An arginine projects from a helix of our target, a Pcc1-like subunit of the KEOPS complex from a Euryarchaeota archaeon, and the starting nanobody surrounds it with a tyrosine, an asparagine and an aspartate.

Here is the target: MQKAFLEFHHPRADVIERALKPESAEPMPKTSVRISKDGDRITLDIESQDMNGLRAAINSYLRWIDMTVRITDRIGE

And here is the starting nanobody: QVQLQESGGGLVQAGGSLRLSCAASGSIYRIYLMGWYRQAPGKQRELLASITLYGVKAYADSVKDRFTISRDNAKNTVYLQINSLKPEDTAVYYCNSFVEGRSGEEHDYWGQGTQVTVSS

Structure prediction before any mutation:
């Protein structure tokens, strides 16, 4: 079991959290992602049974976070 | 036609520190994600840290208190500061990048690795 931790801050964390898809139950039984928010802080905890699954999940979520932050910053909500 | 070149490995006493560097060169349009991995003999290769083009970072739980990833986008170079080294940190350390070329092709590249040996 390999685990990774991502943390970042954003003034619109509520918008960011809603945009990120929490696949809490379904992507594969060997990889899970938990997303939490506390104020403007967002934390992702990712677990996988193997390195390839962990790497794929990190890559997907990091790309998704970067895109969501950039879109949120541009439109100013 | 991309090459990743690691440097900074070597022999160090327990409790010491090293700074690993990995420079990417060749036909590069954009490197979104750069990362560090390690593999000890007889063990699976494990993720240590990753960093995006925009500075968002991920760490393996096992090293988050001791290792720091950073990158210099102008030089296409990623760094890993590894502190408070222990003998169990002895491994080959690999750089990894997912690189987009100018024609839009994307490939996953690995460096050849740099040995880190921590003596007690």
């Amino acid at each position: 079991m390999q685990k990774a931790f991502l943390e970042f801050h954003h003034p619109r964390a509520d918008v960011i959290e809603r945009a990120l898809k929490p696949e809490s139950a379904e992507p594969m039984p060997k990889t899970s992602v938990r997303i939490s928010k506390d104020g403007d802080r967002i934390t992702l905890d990712i677990e996988s049974q193997d390195m390839n699954g962990l790497r794929a999940a990190i890559n997907s979520y990091l790309r998704w976070i970067d895109m969501t932050v950039r879109i949120t910053d541009r439109i100013g909500e | 036609q991309v090459q990743l070149q690691e440097s900074g490995g070597g022999l160090v006493q327990a409790g010491g520190s090293l700074r690993l560097s990995c420079a990417a060169s060749g036909s590069i349009y954009r490197i979104y994600l750069m990362g560090w991995y390690r593999q000890a003999p007889g063990k699976q290769r494990e993720l240590l840290a990753s960093i995006t083009l925009y500075g968002v970072k991920a760490y393996a739980d096992s090293v988050k208190d001791r290792f720091t990833i950073s990158r210099d986008n102008a030089k296409n170079t990623v760094y890993l500061q590894i502190n408070s080294l222990k003998p169990e940190d002895t491994a080959v350390y690999y750089c990894n990048s997912f690189v987009e070329g100018r024609s839009g092709e994307e490939h996953d590249y690995w460096g050849q690795g740099t040995q880190v040996t921590v003596s007690s």

Numbering runs sequentially along each chain, without an antibody scheme. That arginine is target R55. Its helix continues through I58 and L62 to D66 and R70, and alongside runs a strand carrying K3, F5 and L6. All structures here are predicted, and each effect comes from a computed assessment of the interface, with nothing measured. We compare each mutant with the baseline, the best design so far.

## Arginine at 54

We begin in the binder's CDR2, with Y to R at position 54. The tyrosine rests against target D66 and R70 and hydrogen bonds to R70. The change is predicted to destabilize the complex greatly, and no reliable binding mode emerges. A positive charge beside target R70 may be unwelcome, even with D66 nearby.

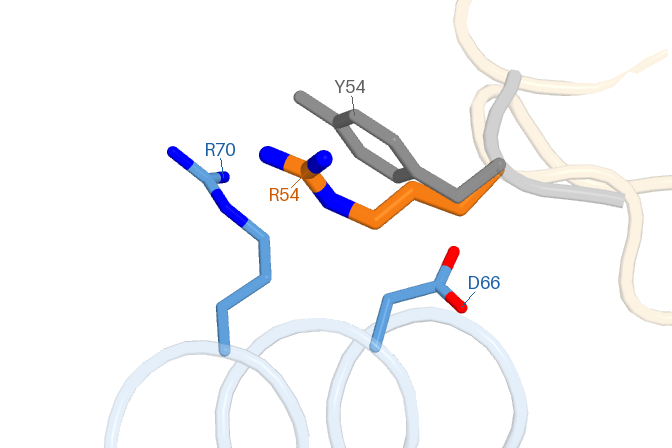
Y to R at binder position 54, laid onto the baseline pose near target D66 and R70, with the old side chain gray, the new one orange and target residues blue. In every panel, a dashed line is a polar contact in that particular model; the text goes by what most predictions agree on, which may be fewer bonds.

## Isoleucine at 54

Now take Y to I at position 54, replacing the same ring and its hydrogen bond to target R70. Predicted stability is about the same, so the baseline stays. The isoleucine lies against target D66 and V69, and this nonpolar contact may make up for the lost bond.

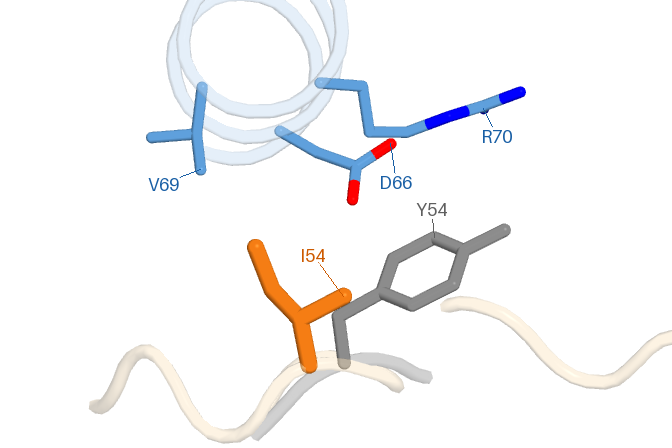
Y to I at binder position 54, with target D66, V69 and R70.

## Glutamine at 52

Nearby is T to Q at position 52. The threonine touches target L62 and hydrogen bonds to D66. This mutant is predicted to destabilize the complex severely. Its placement is uncertain, but glutamine is probably too long for a spot so close to the helix.

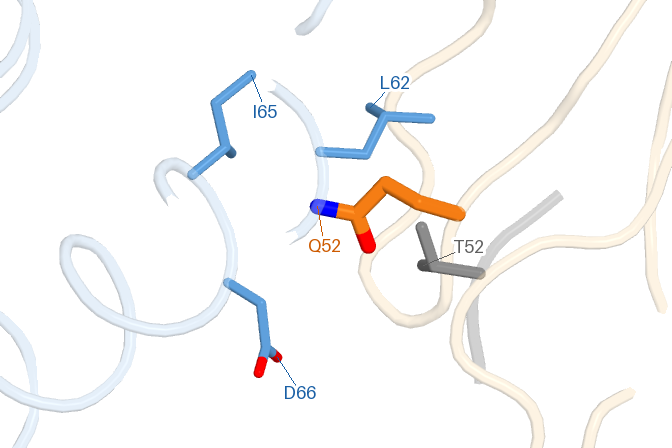
T to Q at binder position 52, with target L62, I65 and D66.

## Isoleucine at 32

In CDR1, we have Y to I at position 32. The tyrosine lies across target L62, R63 and D66, hydrogen bonding to D66 and to the backbone of the other two. The prediction hardly moves. Isoleucine only grazes R63 and D66, but binder L33 picks up contacts with target L62 and R63, perhaps compensating.

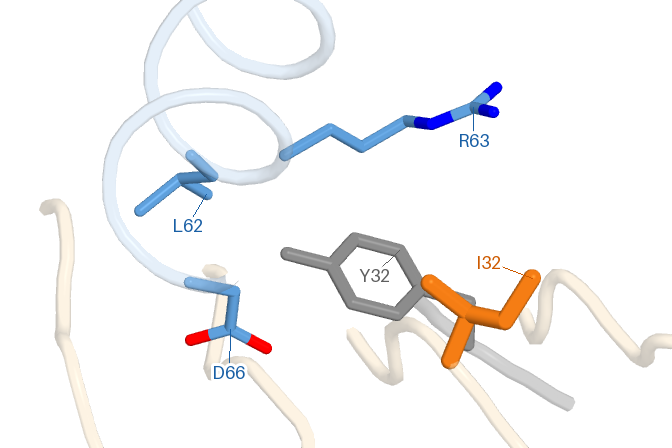
Y to I at binder position 32, with target L62, R63 and D66.

## Tryptophan at 50

Consider S to W at position 50, in CDR2, where the serine just brushes target I58 and L62. A large destabilization of the complex is predicted, with no dependable pose. Light contact need not mean spare room, and the bulky ring likely holds the surfaces apart.

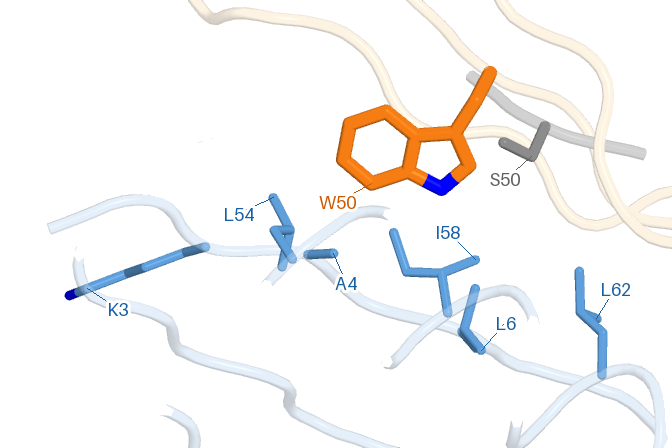
S to W at binder position 50, with target K3, A4, L6, L54, I58 and L62.

## Arginine at 98

Over in CDR3 is F to R at position 98. The phenylalanine makes only glancing contact with target R63. The modelled complex is about as stable as before. The arginine sits near the like charges of target R55 and R63, and the contacts don't explain why that is tolerated.

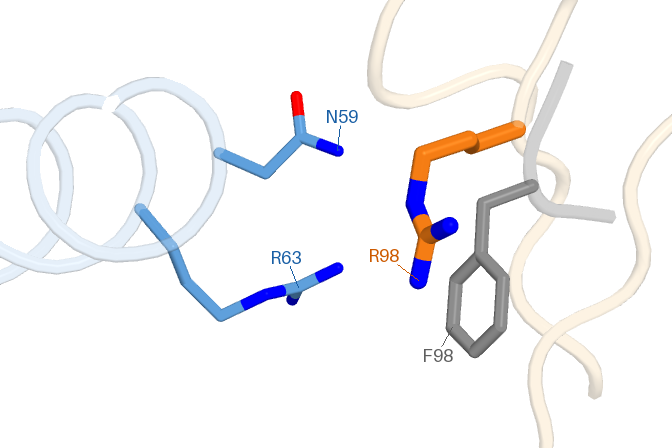
F to R at binder position 98, with target N59 and R63.

## Serine at 33

Back in CDR1, we try L to S at position 33, where leucine leans on target N59. This is predicted to destabilize the complex sharply, leaving the nanobody without a well-defined placement. A small polar side chain may leave a gap against the helix, or support the loop less well.

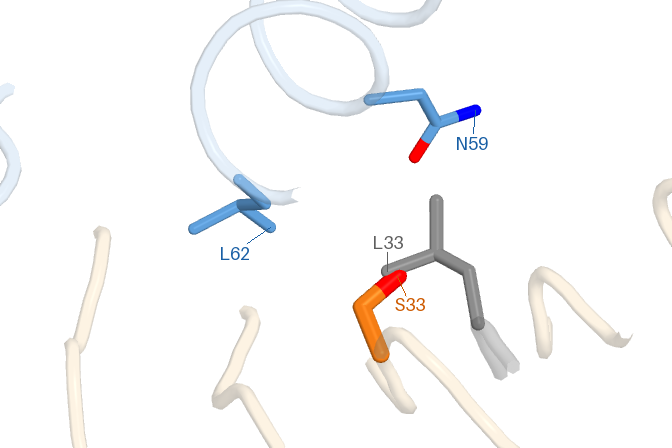
L to S at binder position 33, with target N59 and L62.

## Isoleucine at 58

Next comes A to I at position 58, in CDR2. The alanine sits against L6 of the target's strand and I58 of its helix. The effect on predicted stability is essentially neutral. Isoleucine keeps those partners and reaches target A4, F5 and L62, while binder V56 shifts from target L62 to L6. The added contact may simply be offset by that rearrangement.

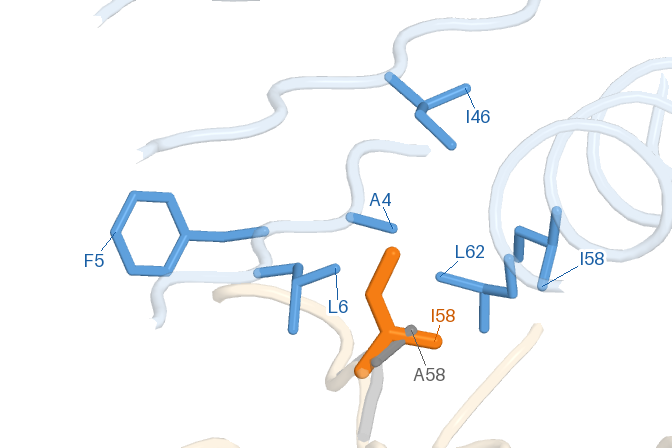
A to I at binder position 58, with target A4, F5, L6, I46, I58 and L62.

## Tryptophan at 108

Now D to W at position 108, in CDR3, where the aspartate forms a salt bridge with target R55. The mutant is predicted to destabilize the complex greatly, and it finds no convincing pose. Tryptophan removes the negative charge and adds bulk, and either could be responsible.

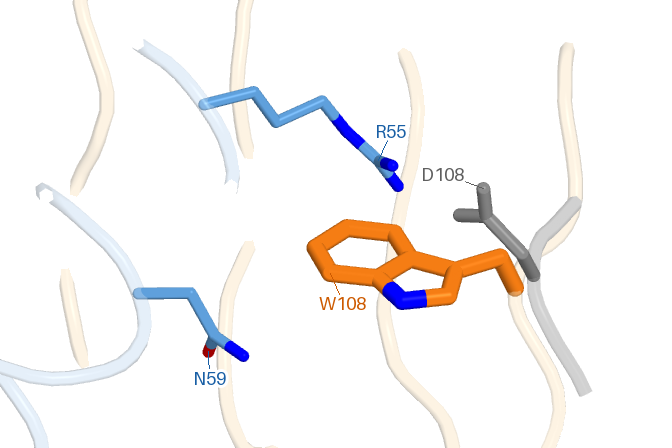
D to W at binder position 108, laid onto the baseline pose near target R55 and N59.

## Tyrosine at 98

With F to Y at position 98, we add a hydroxyl to the ring that skims target R63. Predicted stability stays roughly level. The tyrosine meets target R55 and hydrogen bonds to it, which may add little because that arginine already has polar partners.

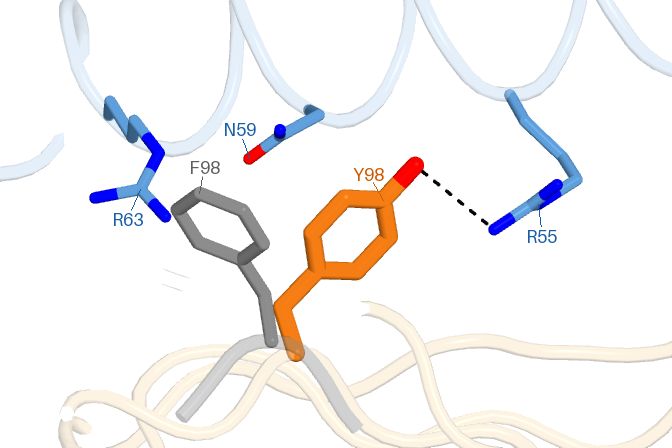
F to Y at binder position 98, with target R55, N59 and R63.

## Phenylalanine at 32

The reverse change, Y to F at position 32, removes the hydroxyl that hydrogen bonds around target L62, R63 and D66. It is predicted to leave stability largely unchanged. The ring still covers those residues, without the bonds. Together with the isoleucine mutant, this suggests those bonds are dispensable.

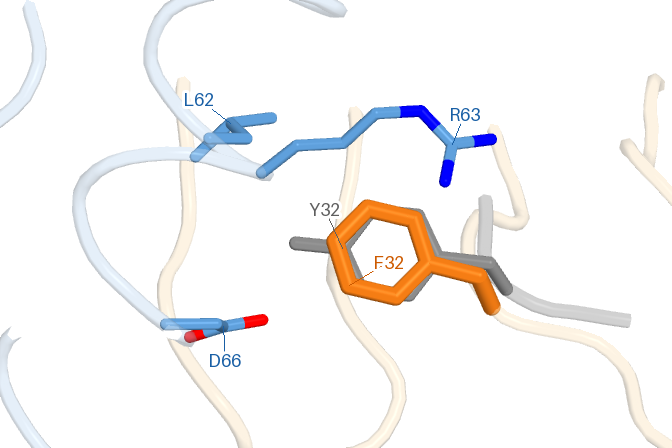
Y to F at binder position 32, with target L62, R63 and D66.

## Glycine at 50

What about S to G at position 50, removing the side chain that lightly touches target I58 and L62? The change is predicted to destabilize the complex heavily, and no trustworthy arrangement is found. Such faint contacts don't explain this. Since tryptophan also fares poorly, serine may both fit a tight space and steady the binder's own strand.

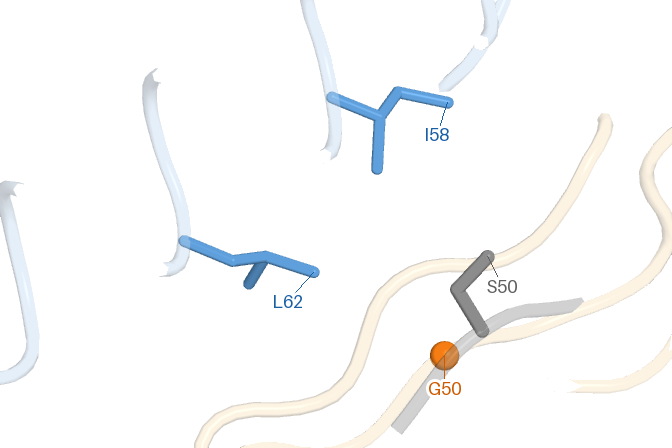
S to G at binder position 50, with target I58 and L62.

## Glutamate at 54

We return to the tyrosine lying on target D66 and R70, with Y to E at position 54. There is little predicted difference, and our baseline is still the starting design. Glutamate sits near the like charge of D66 and forms no salt bridge with R70. Nearby R70 might soften the repulsion, but the contacts leave unclear why this charge is tolerated when arginine is not.

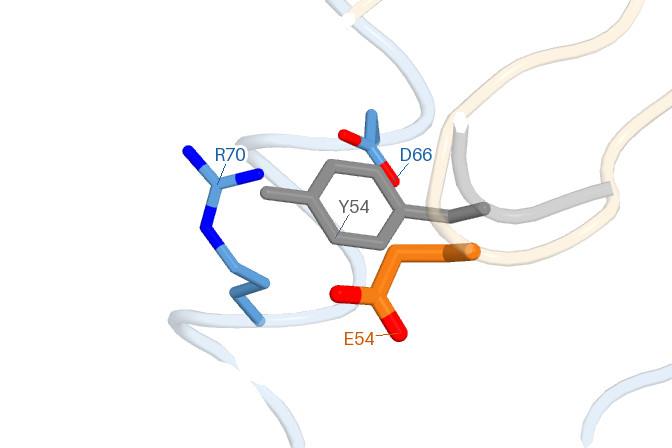
Y to E at binder position 54, with target D66 and R70.

## Glutamate at 108

Here, D to E at position 108 lengthens the acid that pairs with target R55. This is predicted to stabilize the complex, and the mutant becomes the baseline. The salt bridge persists. Elsewhere, binder A58 gains contact with target L62, while binder R45 and L47 lose target M51 and L54, respectively. The extra methylene may let the charges pair while the nanobody settles more comfortably.

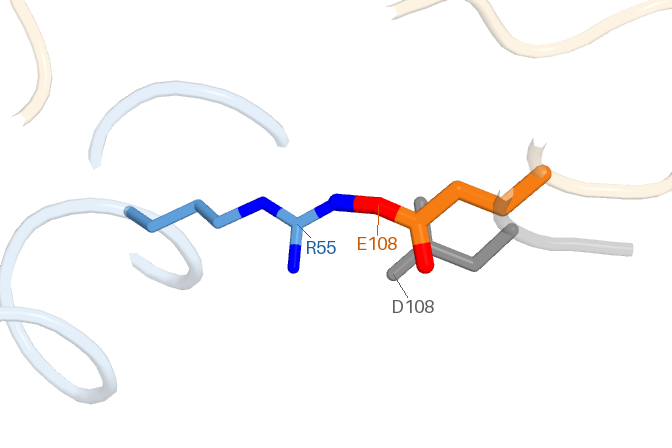
D to E at binder position 108, with target R55.

## Serine at 52

With E108 in place, T to S at position 52 trims a methyl from the residue that touches target L62 and hydrogen bonds to D66. The change is predicted to stabilize the complex greatly, so we carry it forward. Serine keeps both interactions, and the backbone of binder Y54 now hydrogen bonds to target D66 too. Less bulk probably lets the loop approach the helix, which also fits the glutamine result.

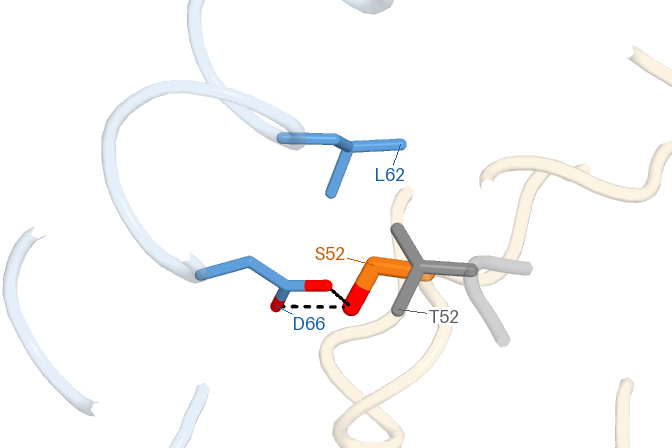
T to S at binder position 52, with target L62 and D66.

## Tyrosine at 58

On this baseline we make A to Y at position 58, where alanine contacts target L6 and I58. The prediction is a strongly destabilized complex with no clear docking position, so alanine stays. The space between strand and helix accepted isoleucine on the earlier baseline, but a long, rigid ring probably exceeds it.

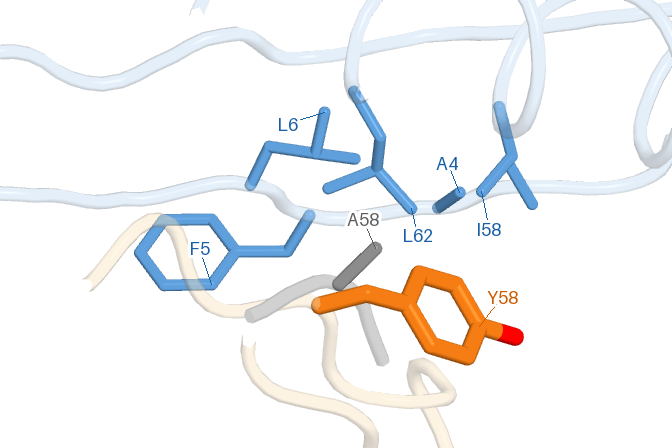
A to Y at binder position 58, with target A4, F5, L6, I58 and L62.

## Methionine at 54

Take Y to M at position 54. The tyrosine still rests on target D66 and R70, now with its backbone bonded to D66. Methionine is predicted to stabilize the complex, and we keep it. It preserves the backbone bond and lies against target D66 and V69. Isoleucine also reached V69 without a gain, so methionine's flexibility may matter, or the help may depend on the changes at 52 and 108.

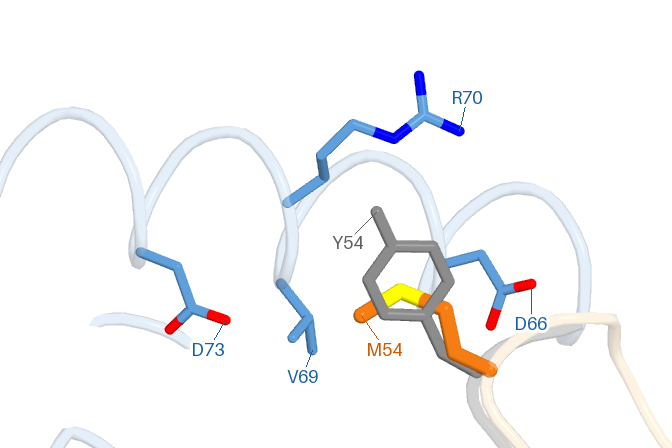
Y to M at binder position 54, with target D66, V69, R70 and D73.

## What this target wants

The best design combines E108, S52 and M54. Its interface is confidently modelled, and the complex is predicted to be much more stable than at the start.

Its sequence is: QVQLQESGGGLVQAGGSLRLSCAASGSIYRIYLMGWYRQAPGKQRELLASISLMGVKAYADSVKDRFTISRDNAKNTVYLQINSLKPEDTAVYYCNSFVEGRSGEEHEYWGQGTQVTVSS

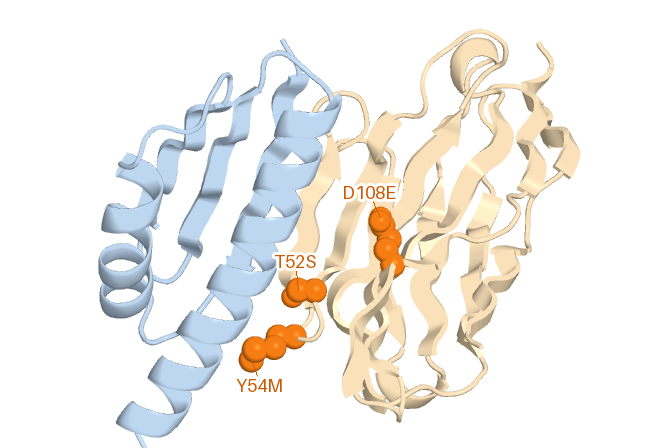
The whole final complex, with the target pale blue, the binder pale orange and side chains that differ from the start as orange spheres.

The predictions favor an acid at binder position 108, preferably glutamate, facing target R55, which also hydrogen bonds to binder Y37. In the final model, binder E106 pairs with target R63 as well. Around target D66, they favor a small hydroxyl side chain at binder 52, so that both it and the backbone at 53 and 54 can bond to the acid, with a flexible nonpolar residue at 54 reaching target V69.

Between these charged sites, binder L33, L47 and V56 cover the helix around target I58 and L62, while binder Y59 and D61 make backbone bonds to the target's strand at F5 and K3. The predictions support keeping leucine at binder 33, serine at 50 and a small or moderate aliphatic residue at 58. Binder positions 32 and 98 tolerate the changes tried but gain nothing from them.

What the predictions disfavor in the binder is bulk at 50 and 52, a large ring at 58 or 108, arginine at 54, and shrinking 33 to serine or 50 to glycine.